The surface this binder covers, on a helix-turn-helix domain protein, is a patch of leucine, isoleucine and phenylalanine side chains, mostly on helices, with charged residues and loops alongside. The binder is a 91-residue minibinder that meets it with strands and loops.

Target sequence: MPAHSPKFLFGKSIRTLREERGYSQEELAERAGLHRNYVGGIERGERNVGLENIVKLAKALSVKSRDLFESLP

Starting binder: SDDFYYFEKVREEGNLILLRWVDEDGNIYYQVFIFDEDDELIAMYEFVAKKGGKPILRSHEVLDGYDDAEEMKKLYEKAYNLAEKVNKELQ

Backbone model:
Amino acid sequence: MPAHSPKFLFGKSIRTLREERGYSQEELAERAGLHRNYVGGIERGERNVGLENIVKLAKALSVKSRDLFESLP
Amino acid sequence: SDDFYYFEKVREEGNLILLRWVDEDGNIYYQVFIFDEDDELIAMYEFVAKKGGKPILRSHEVLDGYDDAEEMKKLYEKAYNLAEKVNKELQ
């Protein structure tokens, strides 16, 4: 069976954490200092995310960067 | 449309996490993420191996504060050693 790409799985992890906190994509983007369209693209698995933006997302979601990877299947 | 990749989180070893996937042509990709003692991300190294081959560094990213020559050498060596170990185990 084909597996989902890393971009898709990472994006799903971000979406799950955002929804758990009740943030809209716009609200997460504001907290992370990123553009809303960029956050949307990440969650849909359409964008590669550089290390700095991974760190920004983790901080905005109030988790350690490593936590973003431990929720991957 | 995007290519389908086979993805798995293969290894957690100390402060390293290794992801592995294989593309349509059978090239094997390893991304090794390195964290500090506070579980914050400091570096990523990506390697590519052909079937039966050793991993070759394709790209890397090291965050500010960890990019001096001695630290980068240590980070690279840790990442490569894990990627090579896994590559031998799963080839």

At the start, the binder's F33 and F35 rest against target F69, and its L41 against target L51 and I54. The acidic loop residues D39 and E40 pair with the target's R66 and K64, respectively. All structures and binding changes here come from computation, with nothing measured at the bench. Each design makes its substitutions in the best binder so far, the incumbent.

Q: A colleague thinks D38→S, I42→M and E61→D weaken binding. Is that so?

A: No, predicted binding is comparable, and the incumbent stays. On strand 5, the shorter D61 still touches target L51 but loses the hydrogen bond to its backbone, apparently at little cost. Binder positions 38 and 42 hardly engage the target in either form.

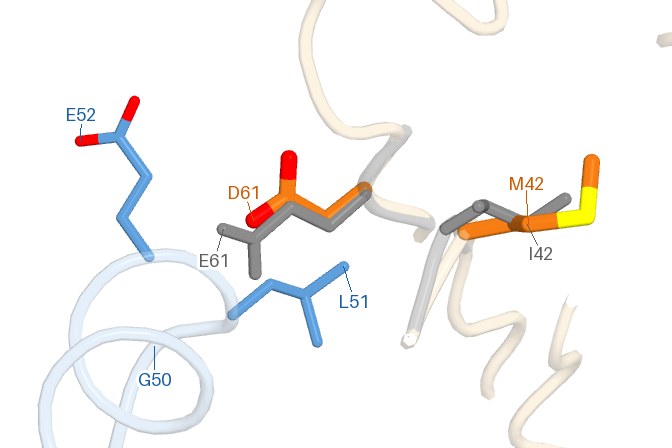
E61→D and I42→M near target G50, L51 and E52, with old side chains gray, new ones orange and target residues blue. Each close-up shows one of several predicted models, with close polar atoms joined by dashes; the discussion ignores those that don't recur across predictions.

Q: Do Y5→V, F35→L and D39→Y tighten the binder's hold?

A: Seemingly not; the predicted grip loosens. On strand 3, L35 loses the phenylalanine's contacts with target S65 and F69. Y39 gives up both the salt bridge and the backbone hydrogen bond to target R66. V5 settles against target H4, S5 and P6, apparently too little compensation.

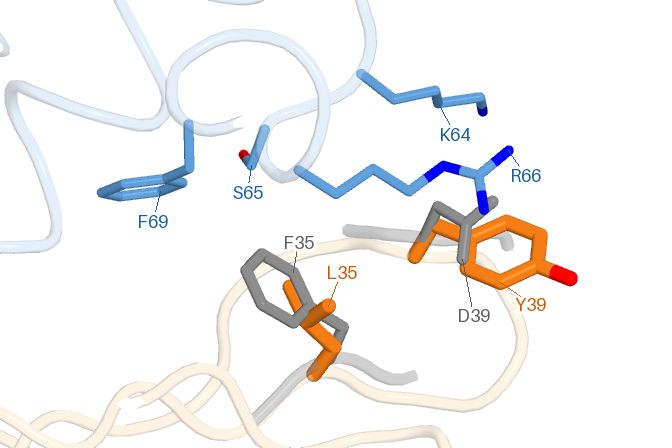
D39→Y and F35→L beside target K64, S65, R66 and F69.

Q: Are Y6→I, D39→N and E61→Q a gain or a loss?

A: A predicted gain, making this the incumbent. The pose shifts: I6 on strand 1 finds hydrophobic partners in target F10 and V49, while the binder's D3 hydrogen-bonds to the backbone of target G50. N39 keeps the backbone bond to target R66 without the salt bridge, and Q61 touches target L51 without the earlier hydrogen bond. The new contacts may outweigh those losses, though no substitution can be credited alone.

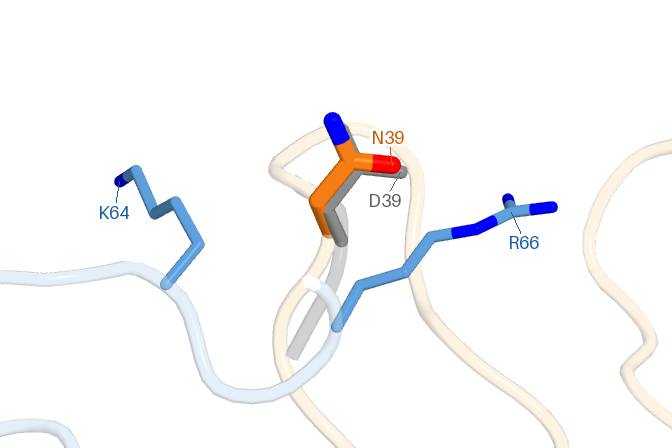
D39→N beside target K64 and R66.

Q: Is it true that F7→E, I17→R and E40→Q make a poorer binder?

A: Yes, binding is predicted to weaken. Neutral Q40 loses the salt bridge to target K64 and the bond to the backbone of S65. On strand 2, R17 reaches the backbone of target F69 and L72, but E7 has no stable partner, and the binder's D3 disengages as the pose shifts.

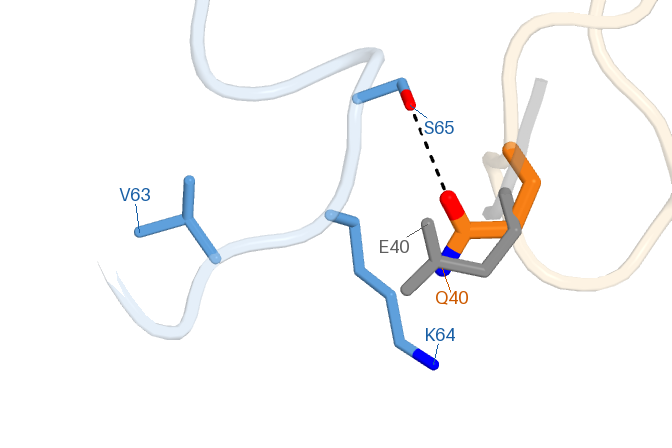
E40→Q beside target V63, K64 and S65.

Q: Does the binder hold on more tightly with E8→L, E12→K and L19→K?

A: Its modelled grip stays similar, so the incumbent remains. K12 removes a likely repulsion from target E70 but also a salt bridge to R66. K19 only grazes target L72, where leucine sat snugly, while L8 picks up target L9 in a shifted pose. These changes may cancel out.

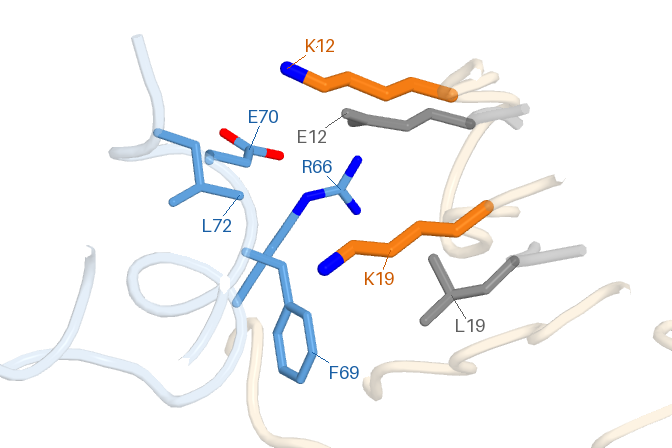
E12→K and L19→K near target R66, F69, E70 and L72.

Q: Do N39→D, A43→N and L63→I help or hurt?

A: The prediction is a wash, and none is kept. D39 restores the salt bridge to target R66, suggesting that this charge pair is not decisive. I63 adds contact with target E52 and V55, but the binder's D64 now lies near that same acidic E52. N43 remains peripheral.

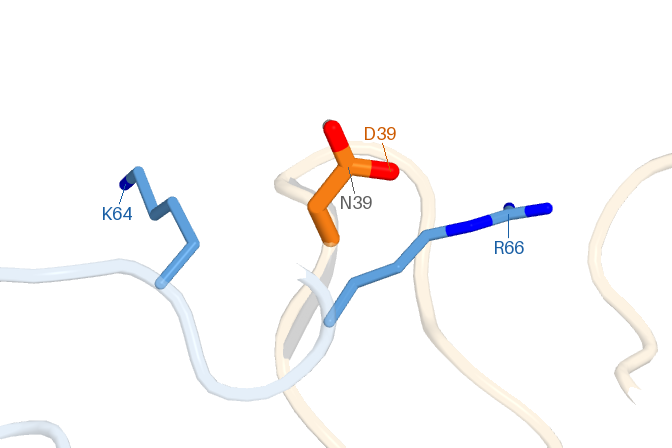
N39→D beside target K64 and R66.

Q: Would a colleague be justified in expecting weaker binding from F4→L, G14→R and I17→V?

A: Yes, predicted binding is far weaker. The incumbent's loop residue F4 lies against target G50, L51 and I54 and shares a backbone bond with V49; L4 keeps none of this. The smaller V17 withdraws from target R66 and F69, while R14 preserves its backbone bond to R66. Lost nonpolar packing is a plausible cause.

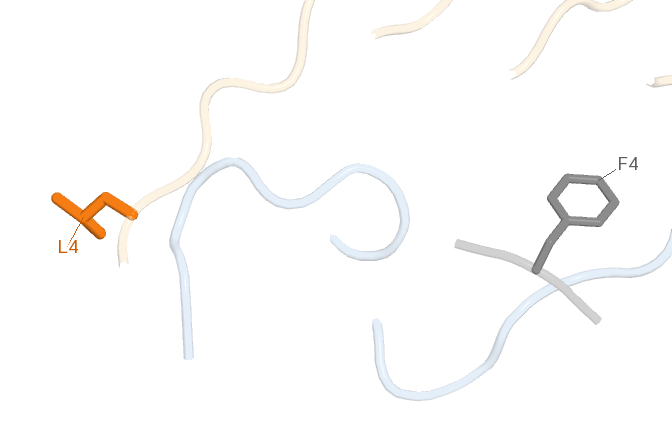
F4→L, with the old binder laid onto the new pose and no target residue close enough to draw.

Q: Is the hold any firmer with E12→N, L18→I and L63→A?

A: Yes, according to the prediction, and this becomes the incumbent. On strand 1, neutral N12 hydrogen-bonds to both target R66 and E70, whereas glutamate attracted one and presumably repelled the other. I18 makes no lasting contact, and A63 pulls back from target L51. The pose also shifts, releasing the binder's D3 and seating its F7 on target P6 and L9, so the benefit may have several sources.

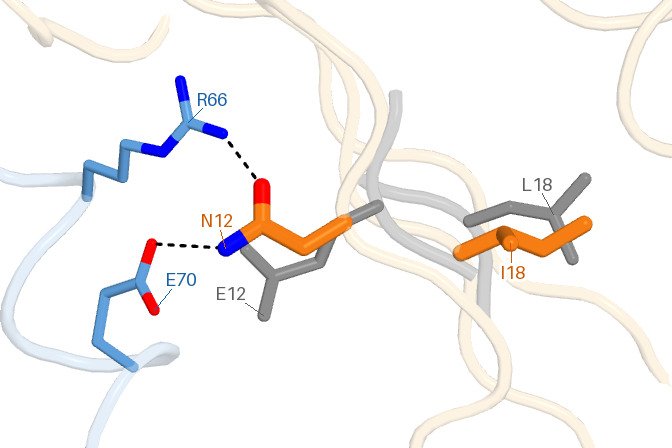
E12→N and L18→I, shown with target R66 and E70.

Q: Would you call F7→Y, N12→D and Q61→E a gain or a loss?

A: A computed loss. Y7 leaves the nonpolar patch of target P6, L9 and L72, perhaps because its hydroxyl fits poorly there. D12 loses the bonds to target R66 and E70, possibly repelled by the latter. E61 keeps the glutamine's contacts.

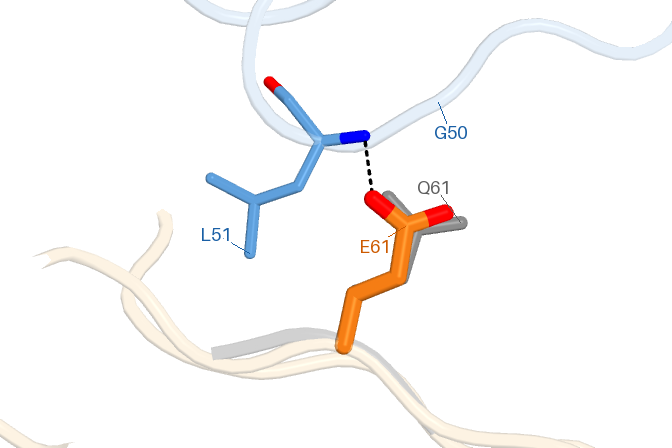
Q61→E beside target G50 and L51.

Q: Is it fair to suspect that L19→I, F33→M and L41→W weaken binding?

A: Yes, the predicted drop is large. The original side chains cover target L72, F69, and L51 with I54, respectively. Bulky tryptophan might crowd the interface, but the new binder cannot be placed reliably, so contacts cannot explain the result.

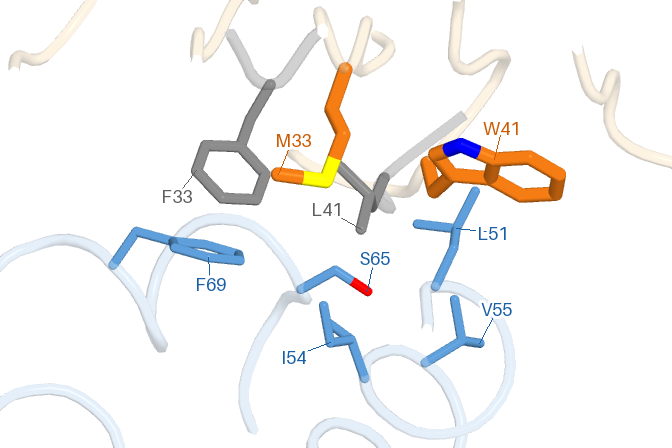
L41→W and F33→M, shown with target L51, I54, V55, S65 and F69.

Q: Do Y5→E, N39→G and Q91→N give a tighter grip?

A: Seemingly not; the modelled grip slackens. G39 retains backbone bonds to target S65 and R66 but has no side chain to lay against K64 and R66. Its neighbour E40 also loses contacts, perhaps because glycine loosens the loop. E5 lets go of target S5, and N91 stays off the interface.

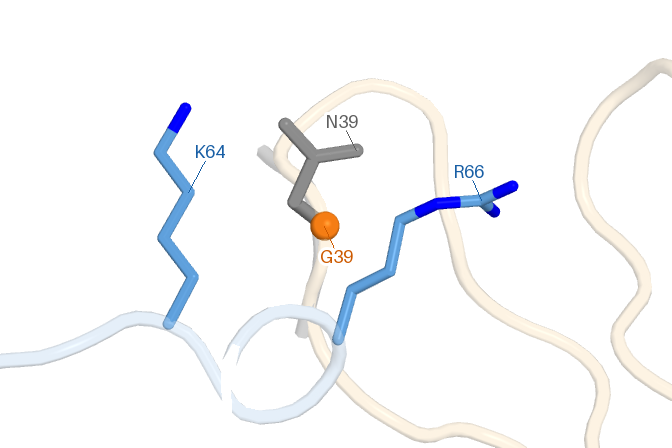
N39→G beside target K64 and R66.

Q: Which way does binding move with F7→I, I17→V and F35→A?

A: Sharply down, in the prediction. I7 loses hold of target P6, L9 and L72, and little A35 no longer reaches target S65 or F69. V17 still touches target R66. The binder's L41 and M44 lose packing too, suggesting that the aromatic rings help seat the wider interface.

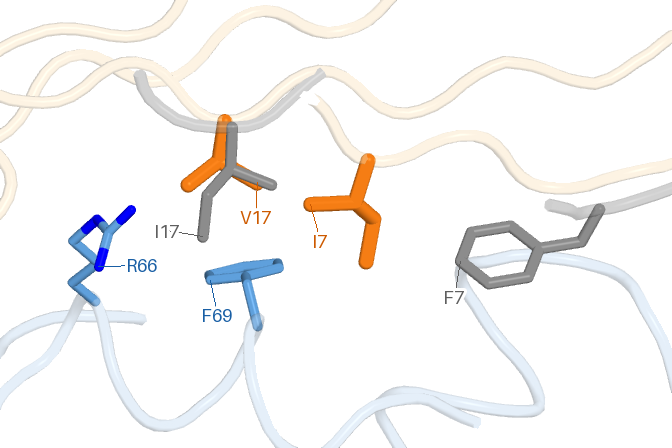
F7→I and I17→V with target R66 and F69, the old binder laid onto the new pose.

Q: A colleague expects F35→L, L41→A and V62→A to reduce binding. Do you agree?

A: Yes, computed binding falls steeply. L35 again misses target F69. A41 gains a backbone bond to target S65 but abandons L51 and I54, as does the binder's M44. With A62 still marginal, the likely problem is too little side chain to fill the hydrophobic interface.

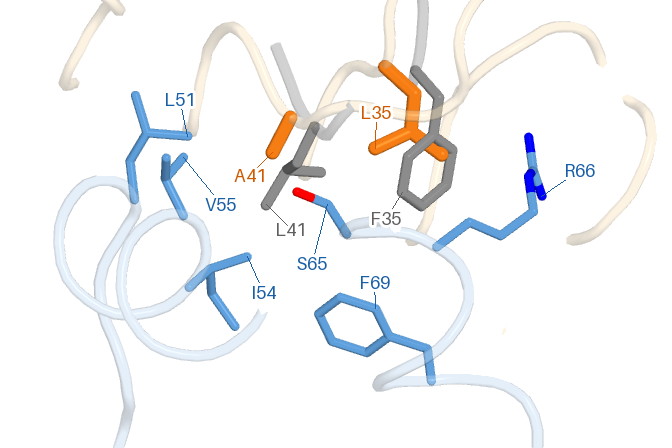
L41→A and F35→L near target L51, I54, S65, R66 and F69.

Q: Does the design with N15→D, L19→I and E40→Y cling more tightly?

A: No, its predicted hold is much looser. Y40 still lies against target K64 but forfeits that salt bridge and the hydrogen bonds to S65. I19 trades target L72 for P6, while the binder's F7 comes off target P6 and L9. D15, like the asparagine before it, only brushes target R66.

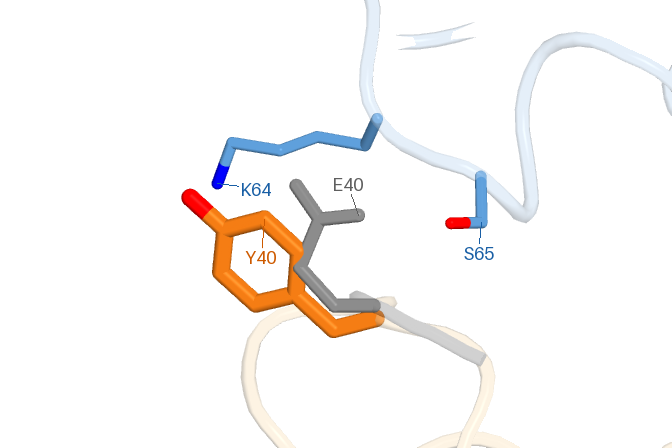
E40→Y beside target K64 and S65.

Q: Does binding gain or lose from D3→I, F33→Q and M44→Q?

A: It is predicted to lose. On strand 4, Q44 merely skims target L51 and I54, where methionine fitted closely. Q33 still meets target F69, though an amide is probably a poorer partner for that ring. I3 makes only glancing contact with the target's N-terminus.

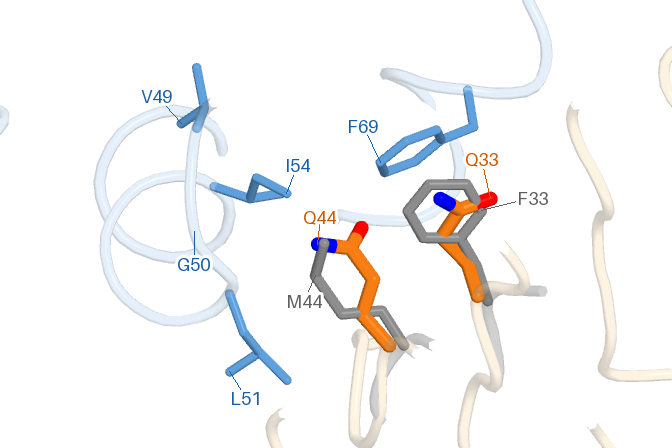
M44→Q and F33→Q near target V49, G50, L51, I54 and F69.

Q: Is it true that D2→L, N39→H and Q61→A bind more poorly than the incumbent?

A: Yes, far more poorly, as modelled. H39 keeps its contacts with target K64 and R66 but loses the backbone bond to S65. A61 loses target G50 and the hydrogen bond to L51, while L2 scarcely reaches target H4. These modest changes do not fully explain so large a drop.

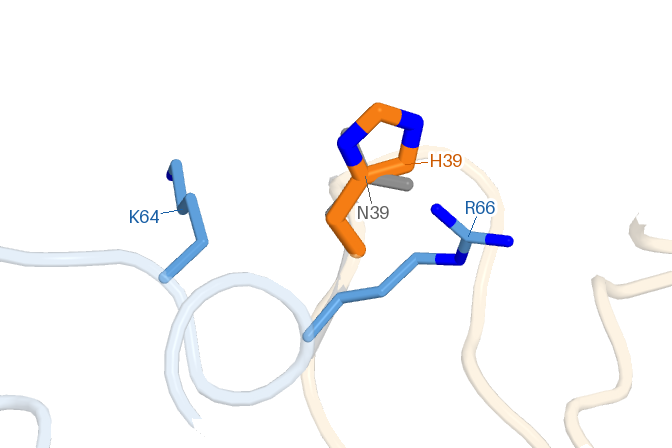
N39→H beside target K64 and R66.

The best design overall carries Y6→I, D39→N and E61→Q together with E12→N, L18→I and L63→A. It is predicted to bind far better than the starting binder, with a confidently modelled interface.

Final binder: SDDFYIFEKVRNEGNLIILRWVDEDGNIYYQVFIFDEDNELIAMYEFVAKKGGKPILRSHQVADGYDDAEEMKKLYEKAYNLAEKVNKELQ

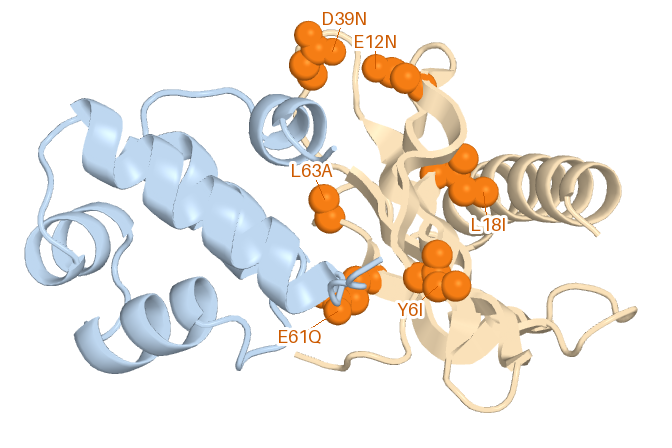
The whole final complex, with the target pale blue, the binder pale orange and side chains that differ from the start as orange spheres.

What does this target want? The predictions favor a well-filled hydrophobic centre: binder F33 and F35 against target F69, binder L41 and M44 against target L51 and I54, and binder F7 against target P6, L9 and L72. Designs that shrink, enlarge or add polarity to these side chains fare worse, although the substitutions always come in groups, so individual blame is an inference.

Around that centre, the predictions favor specific polar partners. Binder E40 supplies an acid for target K64 and hydrogen bonds for S65, and neutral N12 suits the oppositely charged target pair R66 and E70. Asparagine or aspartate at binder position 39 supports backbone pairing with target R66, while glutamine or glutamate at 61 can reach the backbone of target L51. Avoid glycine or rings at binder position 39, losing the acid at 40 and, above all, trimming the hydrophobic side chains at 35 and 41.